The binder covers a face of β-sheet on a sensor histidine kinase from Actinomycetes, where an exposed tryptophan and small nonpolar side chains lie among arginines and acidic residues. It is a 68-residue minibinder that meets this surface with two helices and neighboring loops. All structures and binding effects here are computed, not measured.

Target: MILVLREDEEDGEDGSRPQPVLADLPRLVQESRDAGAEVELTDAVADPDALPAATARTAYRVVQEGLTNARKHAAGTRVRVALEGRPGDRLAIEIRNRLPAGPDAAPAIPGSGTGLVGLTERVRLVGGTLDHQAAGGEFRLRAWLPWPA

Starting binder: SPLVYTDPEDAVSWMRWLVENYLKDGGKRFSEGAKENLRDRLRRYYEYFKDRAPEAAARILALLERIQ

Folding the sequences together gives this model.
């Protein structure tokens, strides 16, 4: 007797399991807003569907981590997310927020957790650069990702 | 395509970061097309600011001249 177990396994060809793409950024931002964040998204990416899939997933993770980091270290401040690029140009990404000031200001350095360490390695694997800076009362997370024509 | 940064100090800060990252490796990680597109990006910001914020435009032009 042959026992047949039915599992719905689908080949990747049908695309039933969506991957994060840049078109998902407004939903990601809205989820952050629904959780109480004040987020401003400026998206100046031309032809985002031309972005290689691995690069698009990496860009999504950069924005996601920037929003998560701001929520952890600067809750209640505005977060600004900016993207620009086109095929043949590098995709440039910046997430920035004001650091809390005054007696409630935390001295912790944003981005010191393990999330940005792992992300830096993933960005390097797609040939990009990720860094961050906390200066002048502002935290900035910046990425520059290759985008071949 | 629209420019992301219409505030002069934000645009200069962003352009400086891009140029400094390019110069850090002597441009070794850039194809000729990517270098040309970085120059074009700087030119677009220069053209936007030259009549709006001439001091910022001058700083952007100086950055552009560093990546010949």
């Amino acid at each position: 007797m042959i026992l047949v177990l039915r599992e719905d396994e689908e080949d990747g060809e049908d695309g039933s399991r969506p991957q994060p793409v840049l078109a998902d950024l407004p939903r990601l931002v809205q989820e952050s807003r629904d959780a109480g964040a004040e987020v401003e998204l400026t998206d100046a990416v031309a032809d985002p569907d031309a972005l290689p899939a691995a690069t698009a997933r990496t860009a999504y993770r950069v924005v996601q981590e920037g929003l998560t980091n701001a929520r952890k270290h600067a809750a209640g401040t505005r977060v600004r997310v900016a993207l620009e690029g086109r095929p043949g140009d590098r995709l440039a990404i910046e997430i920035r927020n004001r650091l809390p000031a005054g007696p409630d200001a935390a001295p912790a350095i944003p981005g010191s957790g393990t999330g940005l360490v792992g992300l830096t390695e993933r960005v390097r694997l797609v040939g990009g650069t990720l860094d961050h800076q906390a200066a002048g009362g502002e935290f900035r997370l910046r990425a520059w990702l290759p985008w071949p024509a | 395509s629209p420019l992301v940064y219409t505030d002069p100090e934000d645009a200069v800060s962003w352009m400086r970061w891009l140029v400094e990252n390019y110069l850090k490796d002597g441009g070794k990680r850039f194809s000729e097309g990517a270098k040309e597109n970085l120059r074009d990006r700087l030119r677009r910001y220069y053209e936007y600011f030259k009549d709006r914020a001439p001091e910022a435009a001058a700083r952007i032009l100086a950055l552009l001249e560093r990546i010949q």

Each design mutates the parent, meaning the best binder so far, and is compared with it.

## Design 1

What does Trp14→Arg do in the binder's first helix?

Prediction: It ranks far worse, with no reliable binding pose. The tryptophan lies against target Ala92, Ile93, Glu94 and Arg142. Arginine probably cannot replace that broad ring, and it brings positive charge near Arg142.

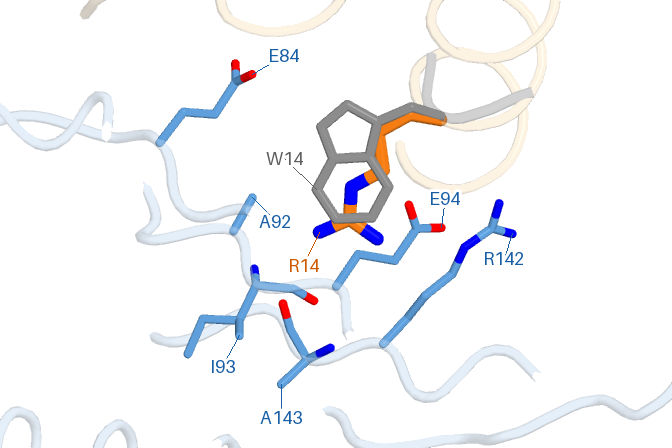
Trp14→Arg near target Ala92, Glu94 and Arg142, with the old side chain gray, the new one orange and target residues blue. In every panel, a dashed line is a polar contact in that particular model; a bond that most other predictions lack is treated as absent in the text.

## Design 2

How do Pro2→Thr, Val4→Phe and Leu18→Val fare together?

Prediction: The design is a poorer predicted binder, and its placement is uncertain. In the parent, Pro2 grazes target Ala44, Val4 rests on Ala82 and Glu84, and Leu18 meets Trp144. Phenylalanine may crowd the sheet, or valine may fall short of Trp144.

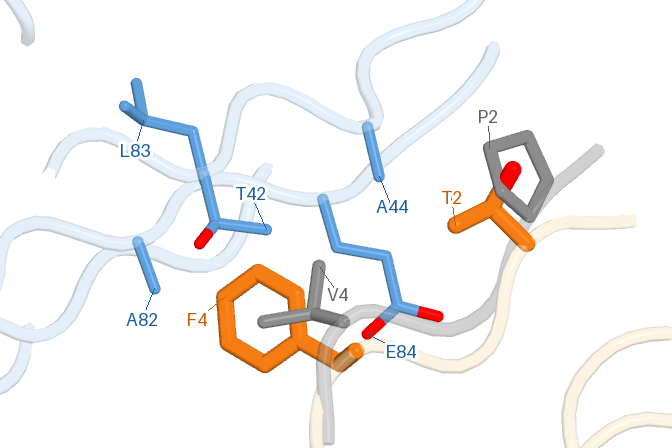
Val4→Phe and Pro2→Thr near target Thr42, Ala44, Ala82 and Glu84.

## Design 3

What happens with Tyr5→Asp and Leu38→Phe?

Prediction: Predicted affinity is much lower, and no dependable pose emerges. Tyr5 hydrogen-bonds to target Glu94, which aspartate would likely repel. Leu38, in the second helix, touches target Trp144, where a ring might fit badly.

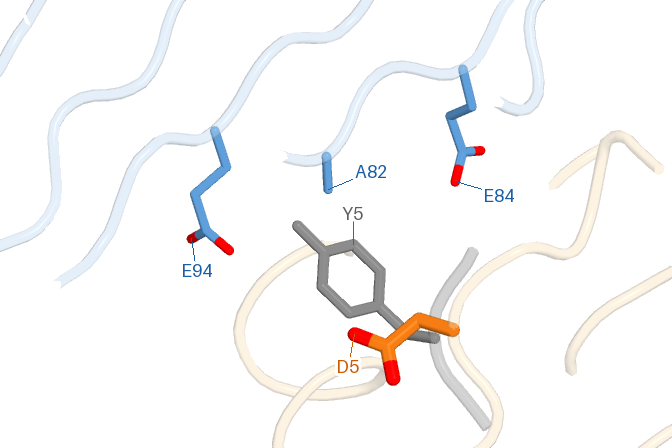
Tyr5→Asp near target Ala82, Glu84 and Glu94.

## Design 4

What about Arg29→Asn in a loop, plus Asn37→His in the second helix?

Prediction: The pair is predicted to stabilize the complex and becomes the parent. Asn29 gives up hydrogen bonds to target Arg90 and Thr129, but also removes a positive charge beside Arg90. His37 trades a hydrogen bond to the target's Gly88 backbone for one to Arg86, and nestles against Gly88 and Asp89. Either change could explain the gain.

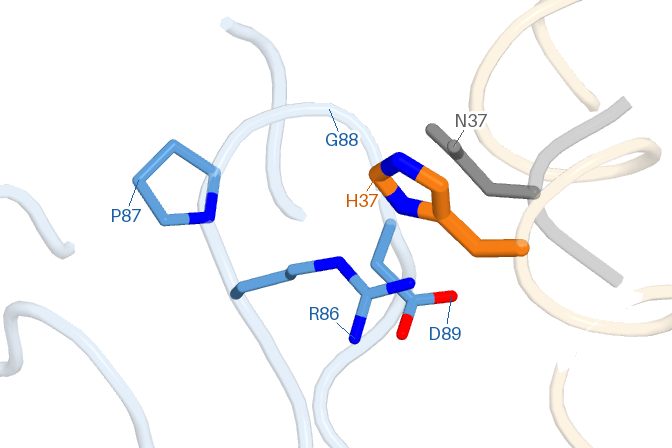
Asn37→His near target Arg86, Gly88 and Asp89.

## Design 5

How does the binder respond to Trp14→His, Trp17→Tyr and Arg41→Tyr?

Prediction: It ranks much worse and cannot be placed reliably. The two tryptophans cover the target from Ala92 to Trp144 and hydrogen-bond to Glu84 and Asp131; smaller rings probably cover less. Tyrosine also cannot make Arg41's salt bridges to target Glu84 and Asp89.

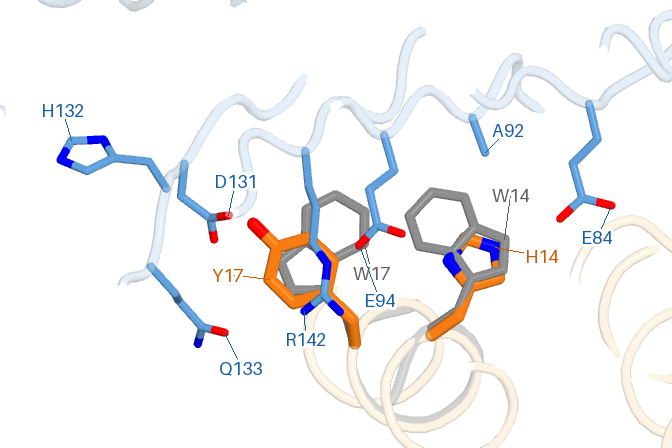
Trp17→Tyr and Trp14→His near target Glu84, Ala92, Asp131 and Arg142.

## Design 6

What follows from Asp10→Lys, Phe30→Met and Ala34→His?

Prediction: These are expected to hurt badly, leaving the pose unresolved. Lysine reverses the charge that pairs Asp10 with target Arg96. The design also removes Phe30's ring from target Arg90 and Trp144, and adds bulk where Ala34 meets Gly88 and Asp89.

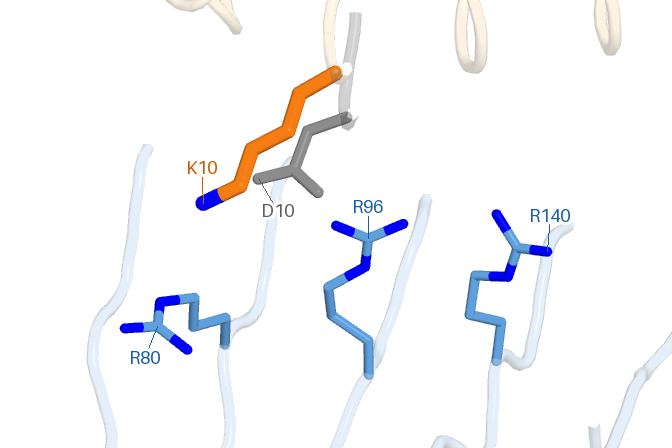
Asp10→Lys near target Arg80, Arg96 and Arg140.

## Design 7

Where do Asp10→Arg and Tyr22→Leu lead?

Prediction: The result is a far poorer predicted binder. Arg10 finds a salt bridge to target Glu138, but loses the one to Arg96 and sits near both Arg96 and Arg140, probably repelling them. Leu22 also drops the tyrosine's contact with target Trp144.

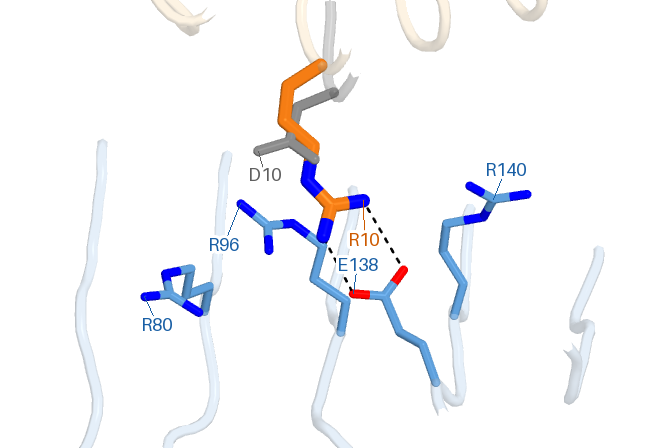
Asp10→Arg near target Arg96, Glu138 and Arg140.

## Design 8

What is the effect of Trp17→Arg with Leu18→Trp?

Prediction: They are predicted to destabilize the complex severely, with no trustworthy pose. Trp17 spans target Arg142, Ala143 and Trp144 and hydrogen-bonds to Asp131. Arginine probably loses that snug fit, while a tryptophan at binder position 18 may be too large beside target Trp144.

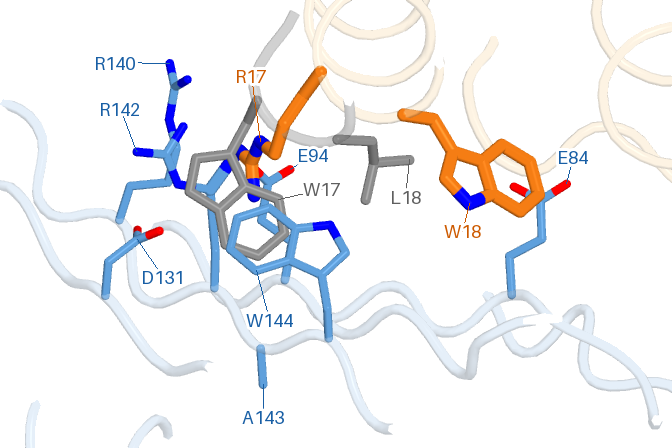
Trp17→Arg and Leu18→Trp near target Asp131, Arg142 and Trp144.

## Design 9

How do Glu9→Lys, Arg41→Gln and Leu42→Ala compare with the parent?

Prediction: Predicted affinity is higher, so all three are carried forward. Gln41 replaces salt bridges to target Glu84 and Asp89 with hydrogen bonds to Glu84 and Arg90, and binder His37 gains one to Asp89. A neutral amide may suit this mix of charges. Binder positions 9 and 42 make no lasting target contact, but could contribute indirectly.

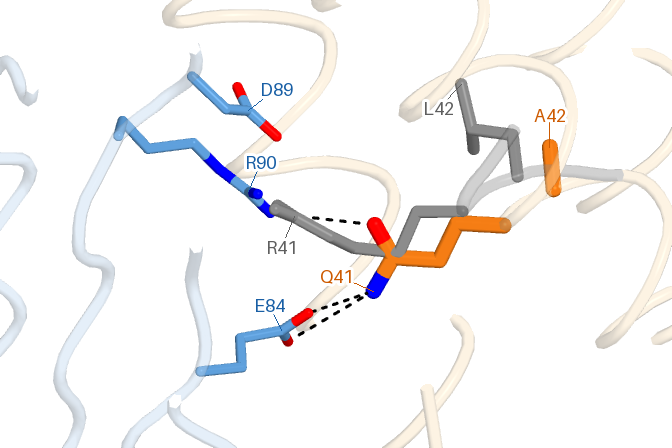
Arg41→Gln and Leu42→Ala, shown with target Glu84, Asp89 and Arg90.

## Design 10

What do Ala34→Trp and Gln41→His do in the second helix?

Prediction: The design ranks far worse. Trp34 reaches target Asp89 and Arg90, but His41 keeps only the Glu84 hydrogen bond, and binder His37 loses its packing against Arg86 and its bond to Asp89. The larger rings may disturb this polar network.

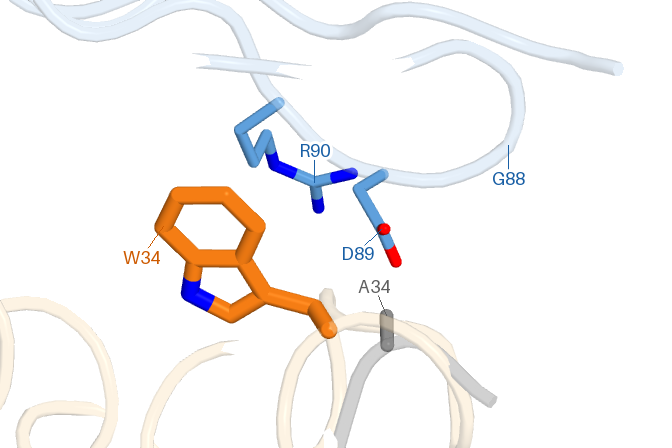
Ala34→Trp near target Gly88, Asp89 and Arg90.

## Design 11

What does Asn21→Val change in the first helix?

Prediction: It is a better predicted binder and takes over as parent. Both side chains lean on target Trp144, so the contacts alone do not explain the gain. Nonpolar valine plausibly suits the ring better than an amide that prefers water.

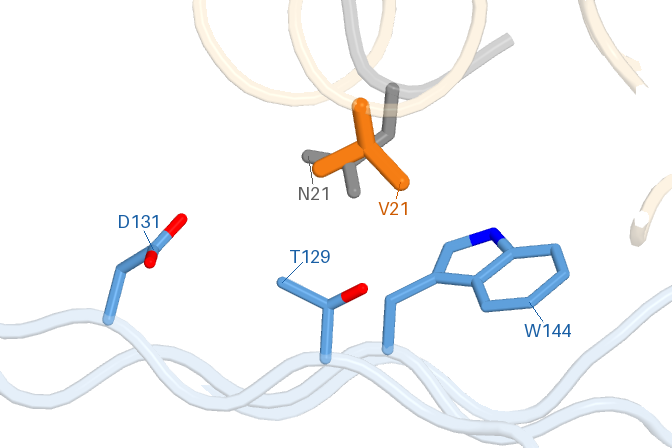
Asn21→Val near target Thr129, Asp131 and Trp144.

## Design 12

How do Val4→Gln, Leu18→Ile and Phe30→Asp play out?

Prediction: Predicted affinity is far lower, with no clear docking position. In the parent, Val4 sits against target Thr42 and Glu84, Leu18 only brushes the sheet, and Phe30 contacts Trp144. Polar replacements at binder positions 4 and 30 probably weaken that packing.

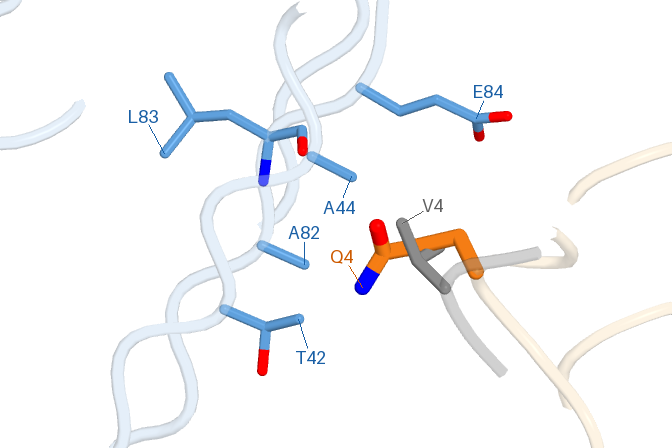
Val4→Gln near target Thr42, Ala44 and Glu84.

## Design 13

What if the mutations are Leu18→Val and Phe30→Val?

Prediction: The pair is expected to hurt greatly, and the pose becomes uncertain. Both residues shrink near target Trp144, possibly leaving a gap. Leu18 touches the target only lightly, so it may also support the binder's own fold.

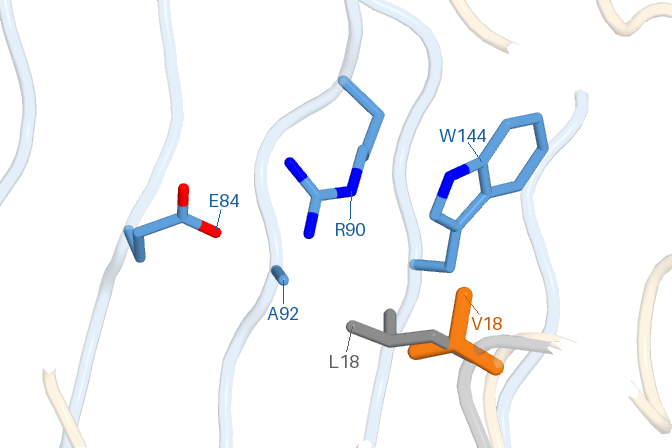
Leu18→Val near target Glu84, Arg90, Ala92 and Trp144.

## Design 14

What comes of Ser13→Gln, Asn29→Glu and Phe30→Tyr?

Prediction: This design ranks worse. Gln13 touches target Arg140 but lacks serine's hydrogen bonds to Arg140 and Arg142. Glu29 loses Asn29's contacts with the target's Gly127 backbone and Trp144. Tyr30 adds a hydrogen bond to Trp144, apparently too little to compensate.

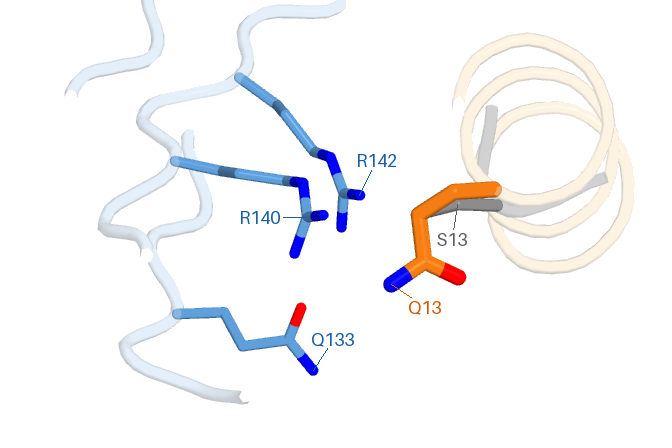
Ser13→Gln near target Gln133, Arg140 and Arg142.

## Design 15

How does Leu18→Arg fare alone?

Prediction: It is predicted to destabilize the complex strongly. Arg18 turns a light contact into a salt bridge with target Glu84, but binder Trp14 loses packing against Glu84 and Arg142, and Trp17 loses its hydrogen bond to Asp131. The long, charged side chain seems to unsettle both tryptophans.

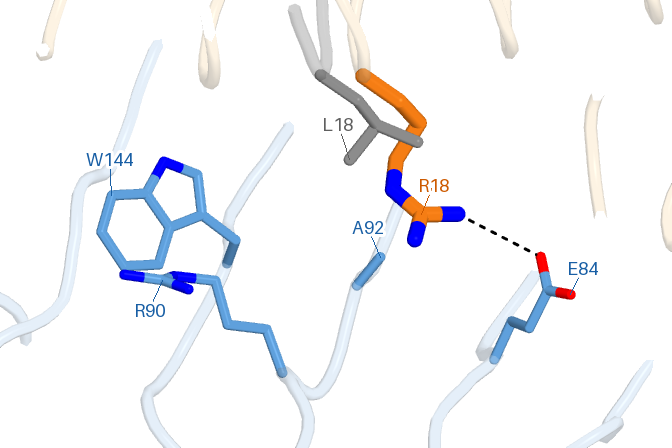
Leu18→Arg near target Glu84, Arg90, Ala92 and Trp144.

## Design 16

What results from Lys24→Leu and Asn29→Asp?

Prediction: Predicted affinity is lower. Leu24 loses lysine's faint contact with target Thr129 and Asp131, while Asp29 lets go of Gly127 and Trp144. Like glutamate, aspartate lacks an amide to donate a hydrogen bond to the target backbone, which may explain the loosened loop.

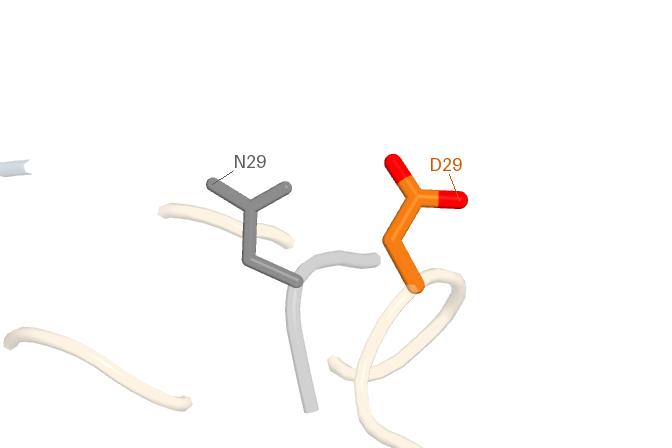
Asn29→Asp, with no target residue close enough to be drawn.

## Design 17

How do Tyr5→Arg and Phe30→Ile affect the interface?

Prediction: They give a poorer predicted binder. Arg5 replaces a hydrogen bond to target Glu94 with salt bridges to Glu84 and Glu94. Ile30 still meets target Trp144, though binder Asn29 no longer does. Losing the two aromatic rings may cost more than the charge pairs return.

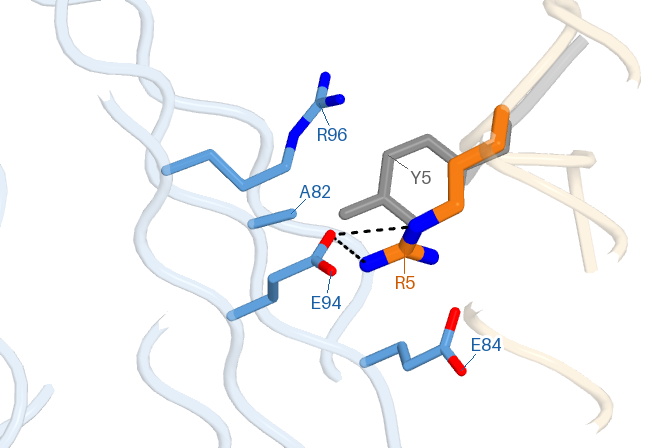
Tyr5→Arg near target Ala82, Glu84, Glu94 and Arg96.

## What the target wants

The best binder is design 11, which ranks far better than the start and has a confidently modelled interface. It carries Glu9→Lys, Asn21→Val, Arg29→Asn, Asn37→His, Arg41→Gln and Leu42→Ala.

Final binder: SPLVYTDPKDAVSWMRWLVEVYLKDGGKNFSEGAKEHLRDQARRYYEYFKDRAPEAAARILALLERIQ

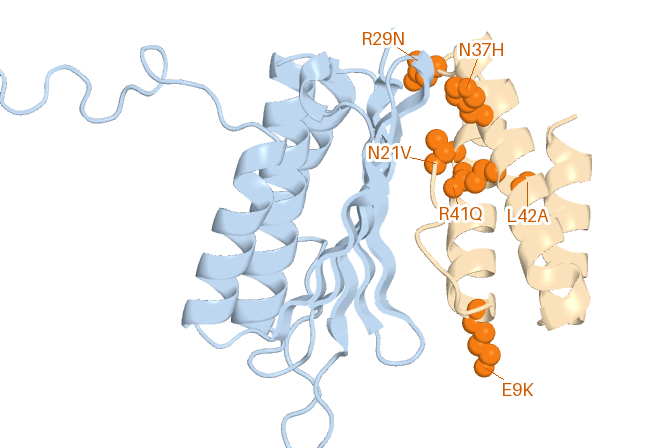
The final complex, with the target pale blue, the binder pale orange and side chains that differ from the start as orange spheres.

The predictions favor a binder with Trp14 and Trp17 spread across the target's sheet, Leu18 beside them, and nonpolar Val21 and Phe30 against target Trp144. Only positions 14, 18 and 21 were tested alone, so the other preferences are less certain.

Around that center, they favor well-matched polar groups: binder Asp10 and Ser13 facing target Arg96, Arg140 and Arg142, Asn29 at the Gly127 backbone, and His37 and Gln41 among Glu84, Arg86, Asp89 and Arg90. Near the binder's N-terminus, compact Val4 and aromatic Tyr5 are worth keeping.

They argue against arginine at binder position 14 or 18, positive charge at 10, acids at 29 and bulk at 34. A new salt bridge is no guarantee of higher predicted affinity, especially when it comes at the expense of aromatic packing.